The starting design is a nanobody that lies along the helices of the bacterial flagellar protein FlgN, touching them with its three CDR loops and part of its framework.

Target sequence: MKSVRGEFVRKLGCLRLELQHLEESLRTNNLSGIEDQSRSIQDLLLDLVKQQRKLTRAEQLSLRPRFASLREDALHSLEVARRILDDSLEAMLVLVKSVQETSGYGRDAQGTSIMVDRKA

Starting nanobody: QVQLQESGGGSVQAGGSLRLSCVASGSISSIQMTDWYRQAPGKQRELVAGITSNGYTYYGDFVKGRFTISRDNAKNTVYLQMDSLKPEDTAVYYCAAAVRRGGLLEPGYWGHGTQVTVSS

Numbering runs sequentially along each chain, and all changes are in the binder. Its D35 pairs with target R10, CDR2 follows the helix from target V9 to Q20, and CDR3 reaches across to target S40 and D43. Every structure and outcome here reflects a computed view of the interface, with nothing measured in a lab.

What do N54T, Y56L and G103V do? Binder N54 hydrogen-bonds to target Q20, Y56 rests on target G13 and R16, and the G103 backbone bonds to target S40. The mutant scores above the start and becomes the working design. T54 keeps the bond, L56 lies against target R16 and Q20, and V103 meets target S40 and D43. Branched side chains may fit more snugly here, though the credit is shared.

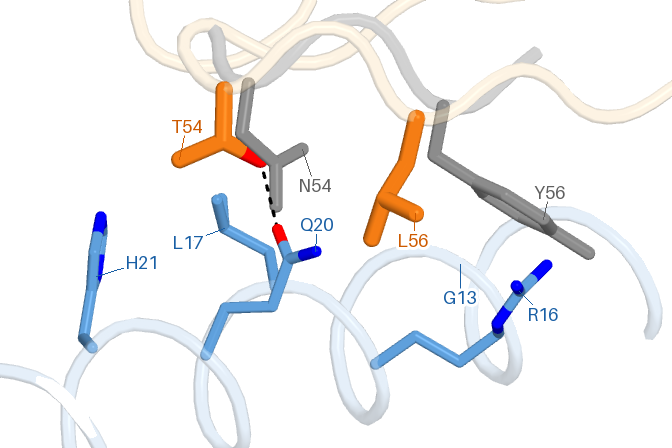
N54T and Y56L near target R16, L17 and Q20, with old side chains gray, new ones orange and target residues blue. Each close-up shows one of several predicted models, with close polar atoms joined by dashes; the text counts only contacts that most of the models share.

What about D35N and L56A, where D35 forms a salt bridge with target R10 and L56 touches target R16 and Q20? The pair is predicted to be very harmful, leaving no reliable placement. Losing the charge, the leucine's surface or both could be responsible.

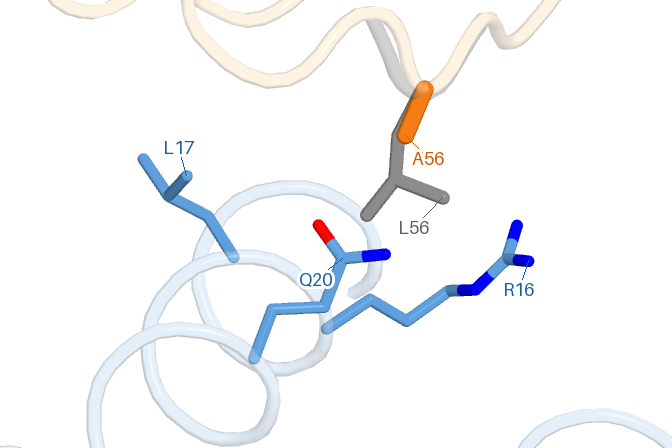
L56A laid onto the earlier pose, near target R16, L17 and Q20.

How do S53D and L105F fare? S53 grazes target L17 and H21, while L105 touches target C14 and bonds through its backbone to target R10. This mutant scores below the working design. F105 keeps both contacts and adds target E18, so its contacts do not explain the drop; an acid at 53 may be unwelcome.

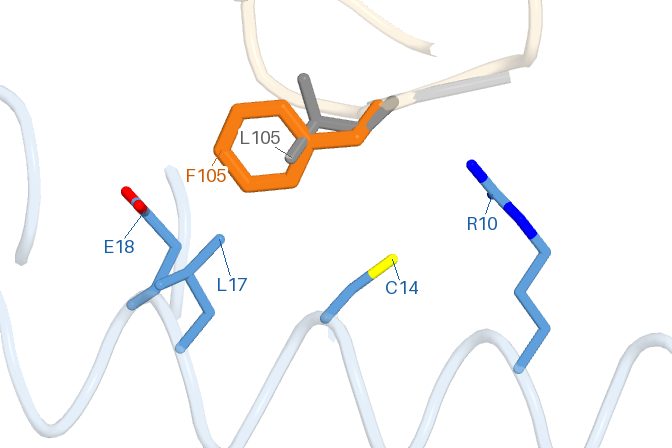
L105F among target R10, C14, L17 and E18.

What follows from T52Y, T57V and Y58W? T52 sits on target L17, T57 brushes target R16, and Y58 covers target R10 and G13. The mutant scores far below the working design and has no dependable pose. Positions 52 and 58 may need a close match to the helix in both shape and polarity.

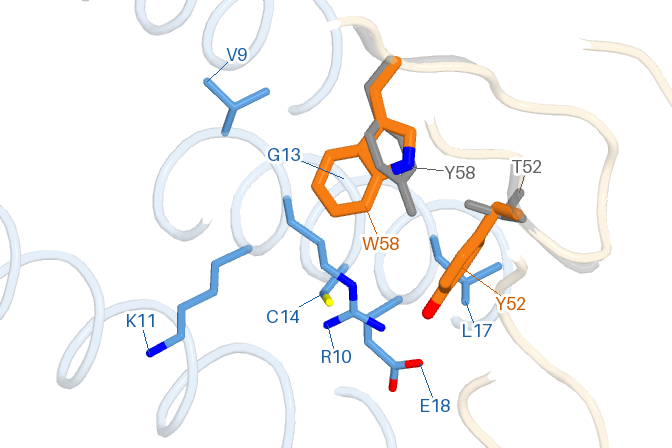
Y58W and T52Y laid onto the earlier pose, near target R10, G13 and L17.

What happens with L104F and P107Q, whose original residues touch target L44 and R10, respectively? The pair is predicted to be helpful and is carried forward. F104 lies on target S40 and D43, while Q107 stays against target R10 and adds a hydrogen bond to target K2. Glutamine offers a polar reach that proline lacks, although the new ring may also contribute.

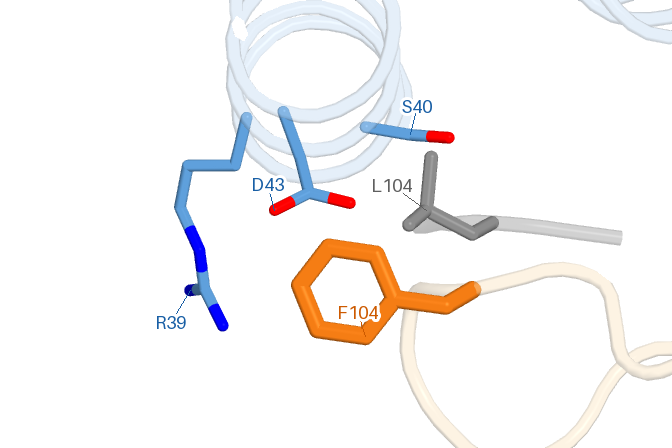
L104F near target R39, S40 and D43, with the old binder laid onto the new pose.

What if T54N, L56Y and Q107P restore three starting residues? T54 bonds to target Q20, L56 contacts target R16 and Q20, and Q107 bonds to target K2. The result scores below the working design. N54 keeps its bond, but Y56 misses target Q20 and P107 loses the bond to target K2, either of which may matter.

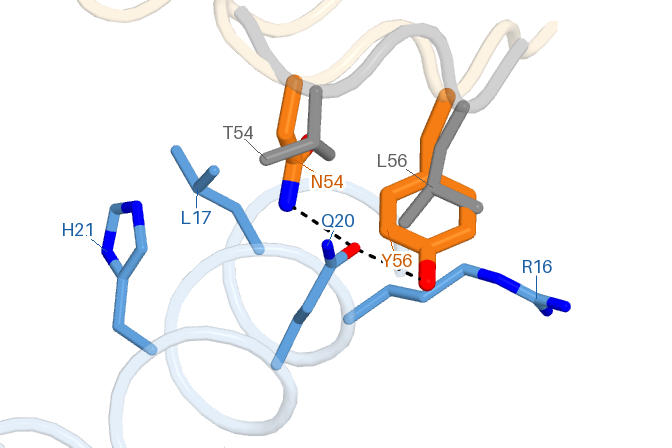
T54N and L56Y beside target R16, L17 and Q20.

How about T54K and Q107E, which put charges in place of the neutral partners of target Q20 and K2? They are predicted to be very harmful, and the binder cannot be placed with confidence. Glutamate might seem a natural match for target K2, but hydrogen-bond geometry may count for more at one or both sites.

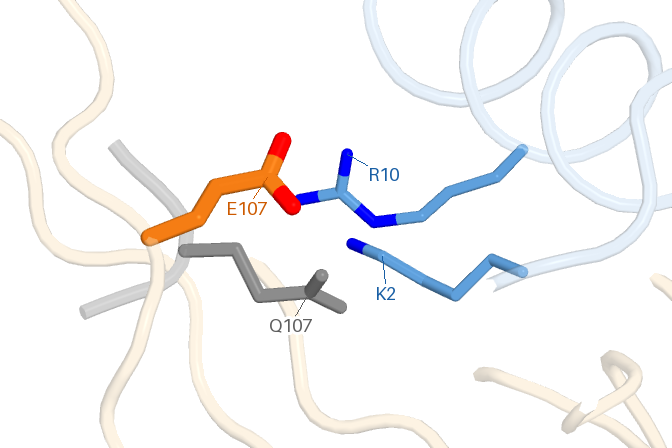
Q107E laid onto the earlier pose, near target K2 and R10.

Where do V103N and Q107P lead? V103 now rests on target D36, R39 and S40, and Q107 contacts target K2 and R10. The mutant scores below the working design. N103 only skims target D43, and P107 again gives up the bond to target K2. That recurring loss suggests the glutamine is useful, without isolating it.

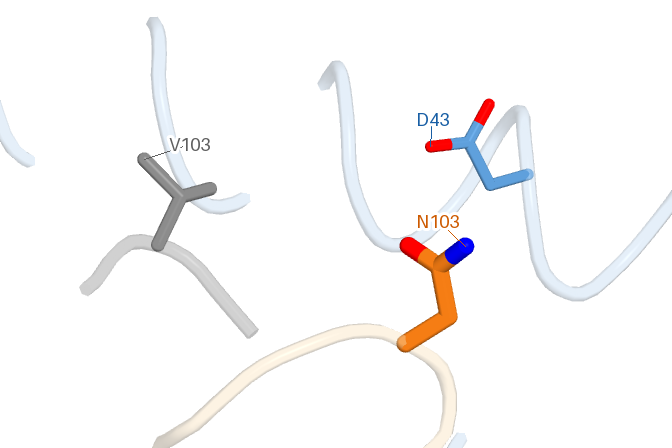
V103N near target D43, with the old binder laid onto the new pose.

What comes of Y59N and R100V? The Y59 backbone bonds to target R66, while R100 makes a salt bridge with target E18 and a hydrogen bond with target H21. This mutant falls far below the working design, with no trustworthy pose. Valine can make neither of the arginine's interactions, a plausible cause, though Y59N may share the blame.

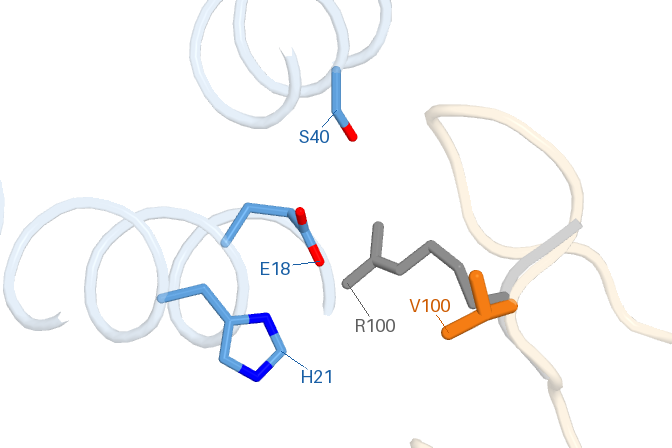
R100V laid onto the earlier pose, near target E18 and H21.

What is the effect of A98G, R101I and E106K? A98 just brushes target R10, and the other two have no steady contact. The set is predicted to be helpful and joins the working design. None of the new residues touches the target consistently, so contacts do not explain the gain; the loop's shape or charge might.

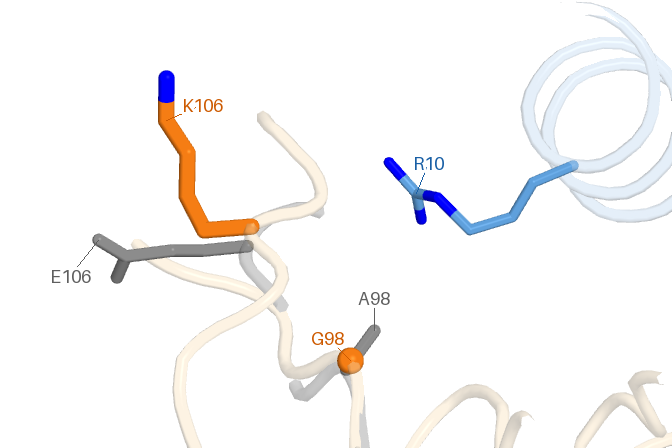
A98G and E106K, shown with target R10.

How does CDR2 respond to T52M, S53Y and L56Y? T52 presses on target L17, S53 grazes it, and L56 meets target R16 and Q20. The mutant scores far below the working design, and its placement is uncertain. Three larger side chains may together spoil the loop's fit along the helix.

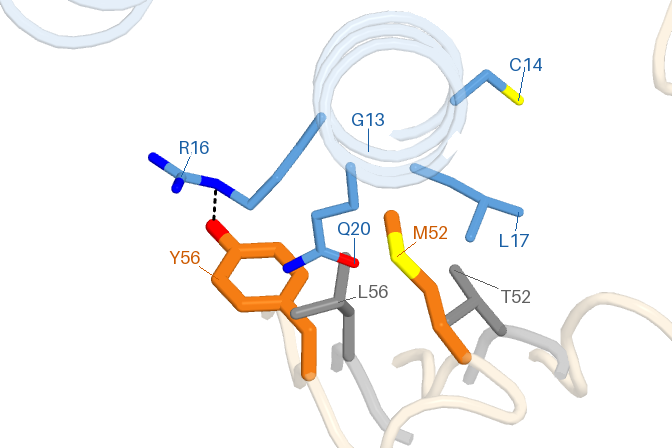
L56Y and T52M near target G13, R16, L17 and Q20.

And L56Y with V103N and L105H? L56 touches target R16 and Q20, V103 touches target D36, R39 and S40, and L105 touches target C14 and E18. The combination is predicted to be harmless, scoring about level, and the working design stays as it is. Y56 lies on target G13 and R16, N103 hydrogen-bonds to target S40 and D43, and H105 to target R10 and E18. Since L56Y and V103N appeared earlier in lower-scoring mutants, the histidine may compensate, or they may cost little themselves.

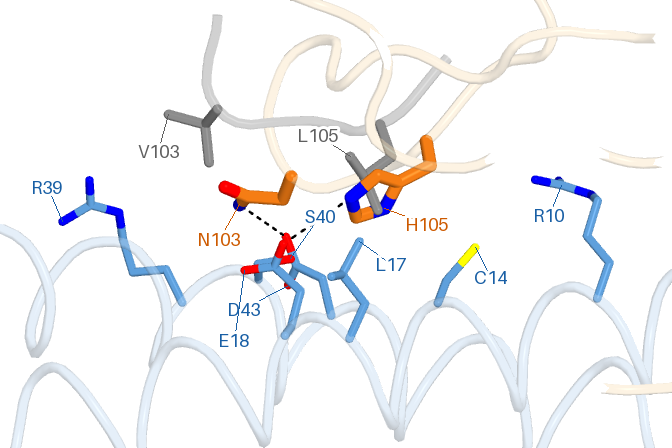
V103N and L105H near target R10, E18, S40 and D43, with the old binder laid onto the new pose.

What of T52S, L56V and Y58F? T52 contacts target L17, L56 contacts target R16 and Q20, and Y58 spans target V9, R10 and G13. The mutant scores far below the working design and lacks a convincing placement. Each change removes very little, which suggests that this surface needs an exact fit.

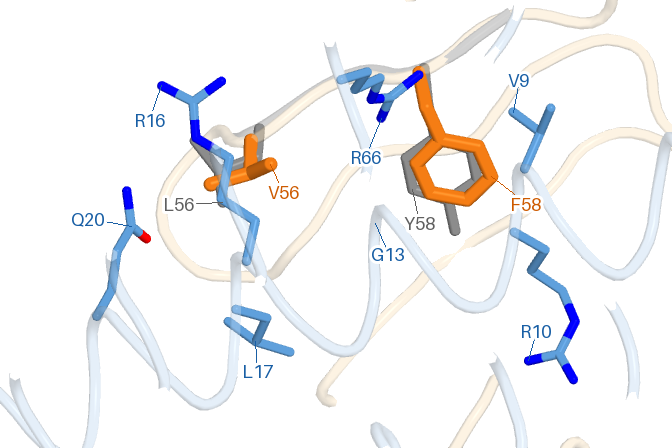
Y58F and L56V near target V9, R10, G13, R16 and Q20.

What do T52R, S53T and T54V bring? All three original residues meet target L17, S53 only lightly, and T54 also bonds to target Q20. The changes are predicted to be very harmful, with no settled pose. Valine lacks threonine's hydroxyl and arginine brings a long, charged chain to a nonpolar contact, so either could be at fault.

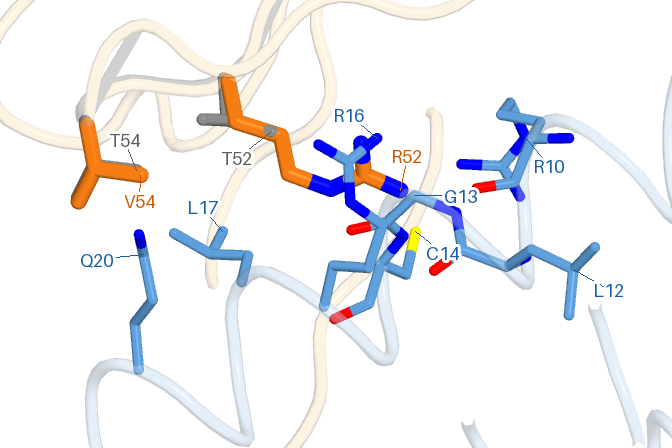
T54V and T52R laid onto the earlier pose, near target G13, L17 and Q20.

How do S53E, R100K and V103W turn out? S53 skims target L17, R100 engages target E18 and H21, and V103 rests on target D36, R39 and S40. The mutant scores below the working design. K100 keeps the salt bridge but loses target H21, which now bonds to E53. W103 extends to target D43 while binder F104 loses target S40 and D43, so the tryptophan may be displacing its neighbor.

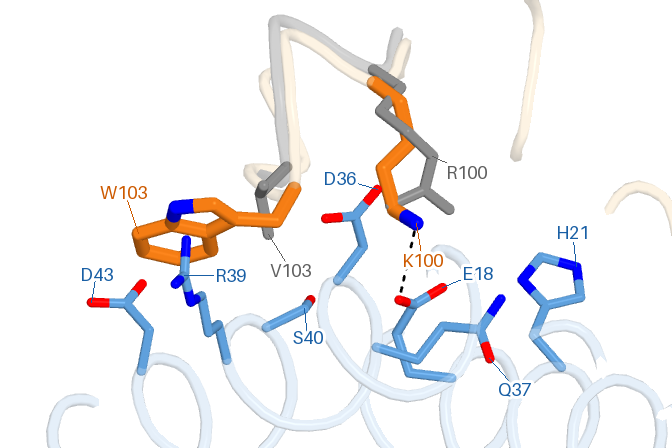
V103W and R100K near target E18, H21, S40 and D43.

What results from D35Y, V103S and F104W? D35 lies against target R10, while V103 and F104 together cover target D36, R39, S40 and D43. The set is predicted to be very harmful and yields no reliable pose. As with D35N, an acid beside target R10 disappears, although the reshaped CDR3 could also be responsible.

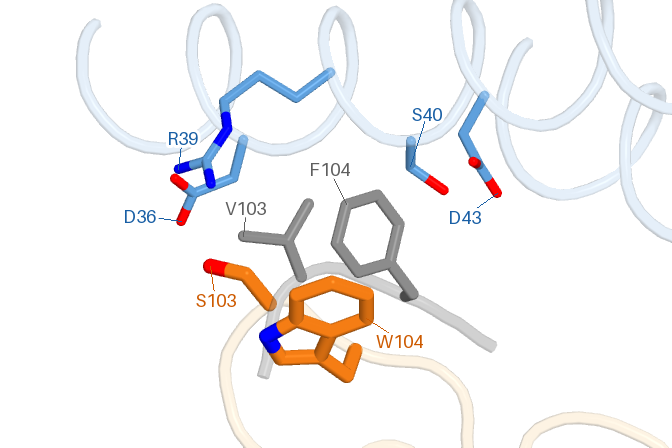
V103S and F104W laid onto the earlier pose, near target D36, R39, S40 and D43.

What happens with Y58N and Y59H, where Y58 covers target V9, R10 and G13 and Y59 grazes target V9? The mutant lands far below the working design, without a clear placement. Asparagine probably cannot supply the tyrosine's shape and reach, though Y59H may contribute.

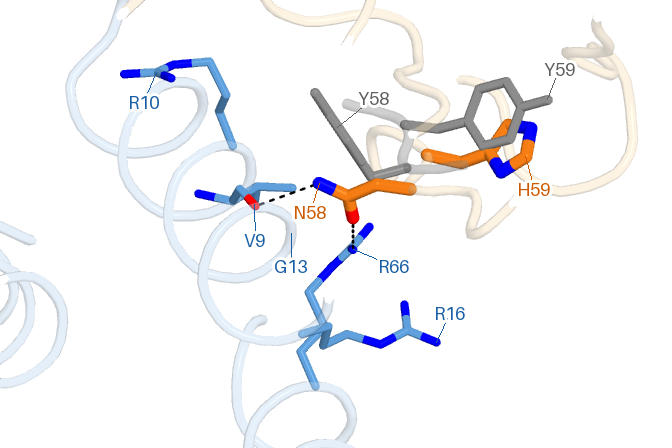
Y58N and Y59H near target V9, R10 and G13.

The best design overall carries N54T, Y56L, A98G, R101I, G103V, L104F, E106K and P107Q. It scores far above the start, and its interface is predicted with confidence.

Final sequence: QVQLQESGGGSVQAGGSLRLSCVASGSISSIQMTDWYRQAPGKQRELVAGITSTGLTYYGDFVKGRFTISRDNAKNTVYLQMDSLKPEDTAVYYCAAGVRIGVFLKQGYWGHGTQVTVSS

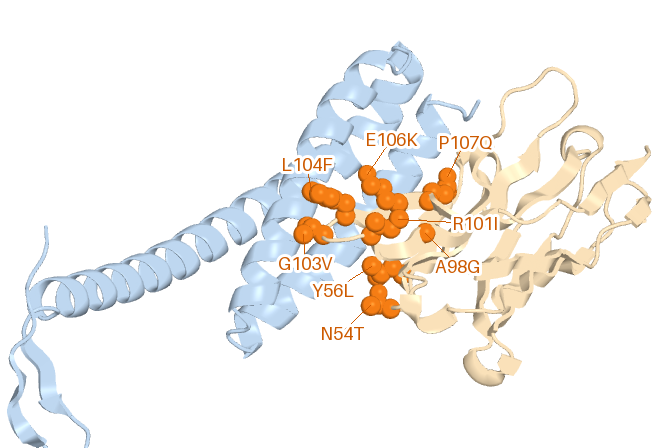
The final complex, with the target pale blue, the binder pale orange and side chains that differ from the start as orange spheres.

Along the target helix from V9 to Q20, the predictions favor a closely fitted CDR2: threonine at 52 against target L17, a neutral hydrogen-bonding residue at 54 for target Q20, leucine at 56, and tyrosine at 58 over target G13. They also favor an acid at binder position 35 beside target R10, and arginine at 100 for target E18 and H21.

Elsewhere in CDR3, they favor valine at 103 and phenylalanine at 104 around target S40, leucine at 105 on target C14, and glutamine at 107 reaching target K2. Asparagine at 103 with histidine at 105 and tyrosine at 56 is a tolerated alternative. Because the changes came in groups, these preferences are inferences, but the predictions argue against reshaping 52 or 58, removing the charges at 35 or 100, and charging 54 and 107 together.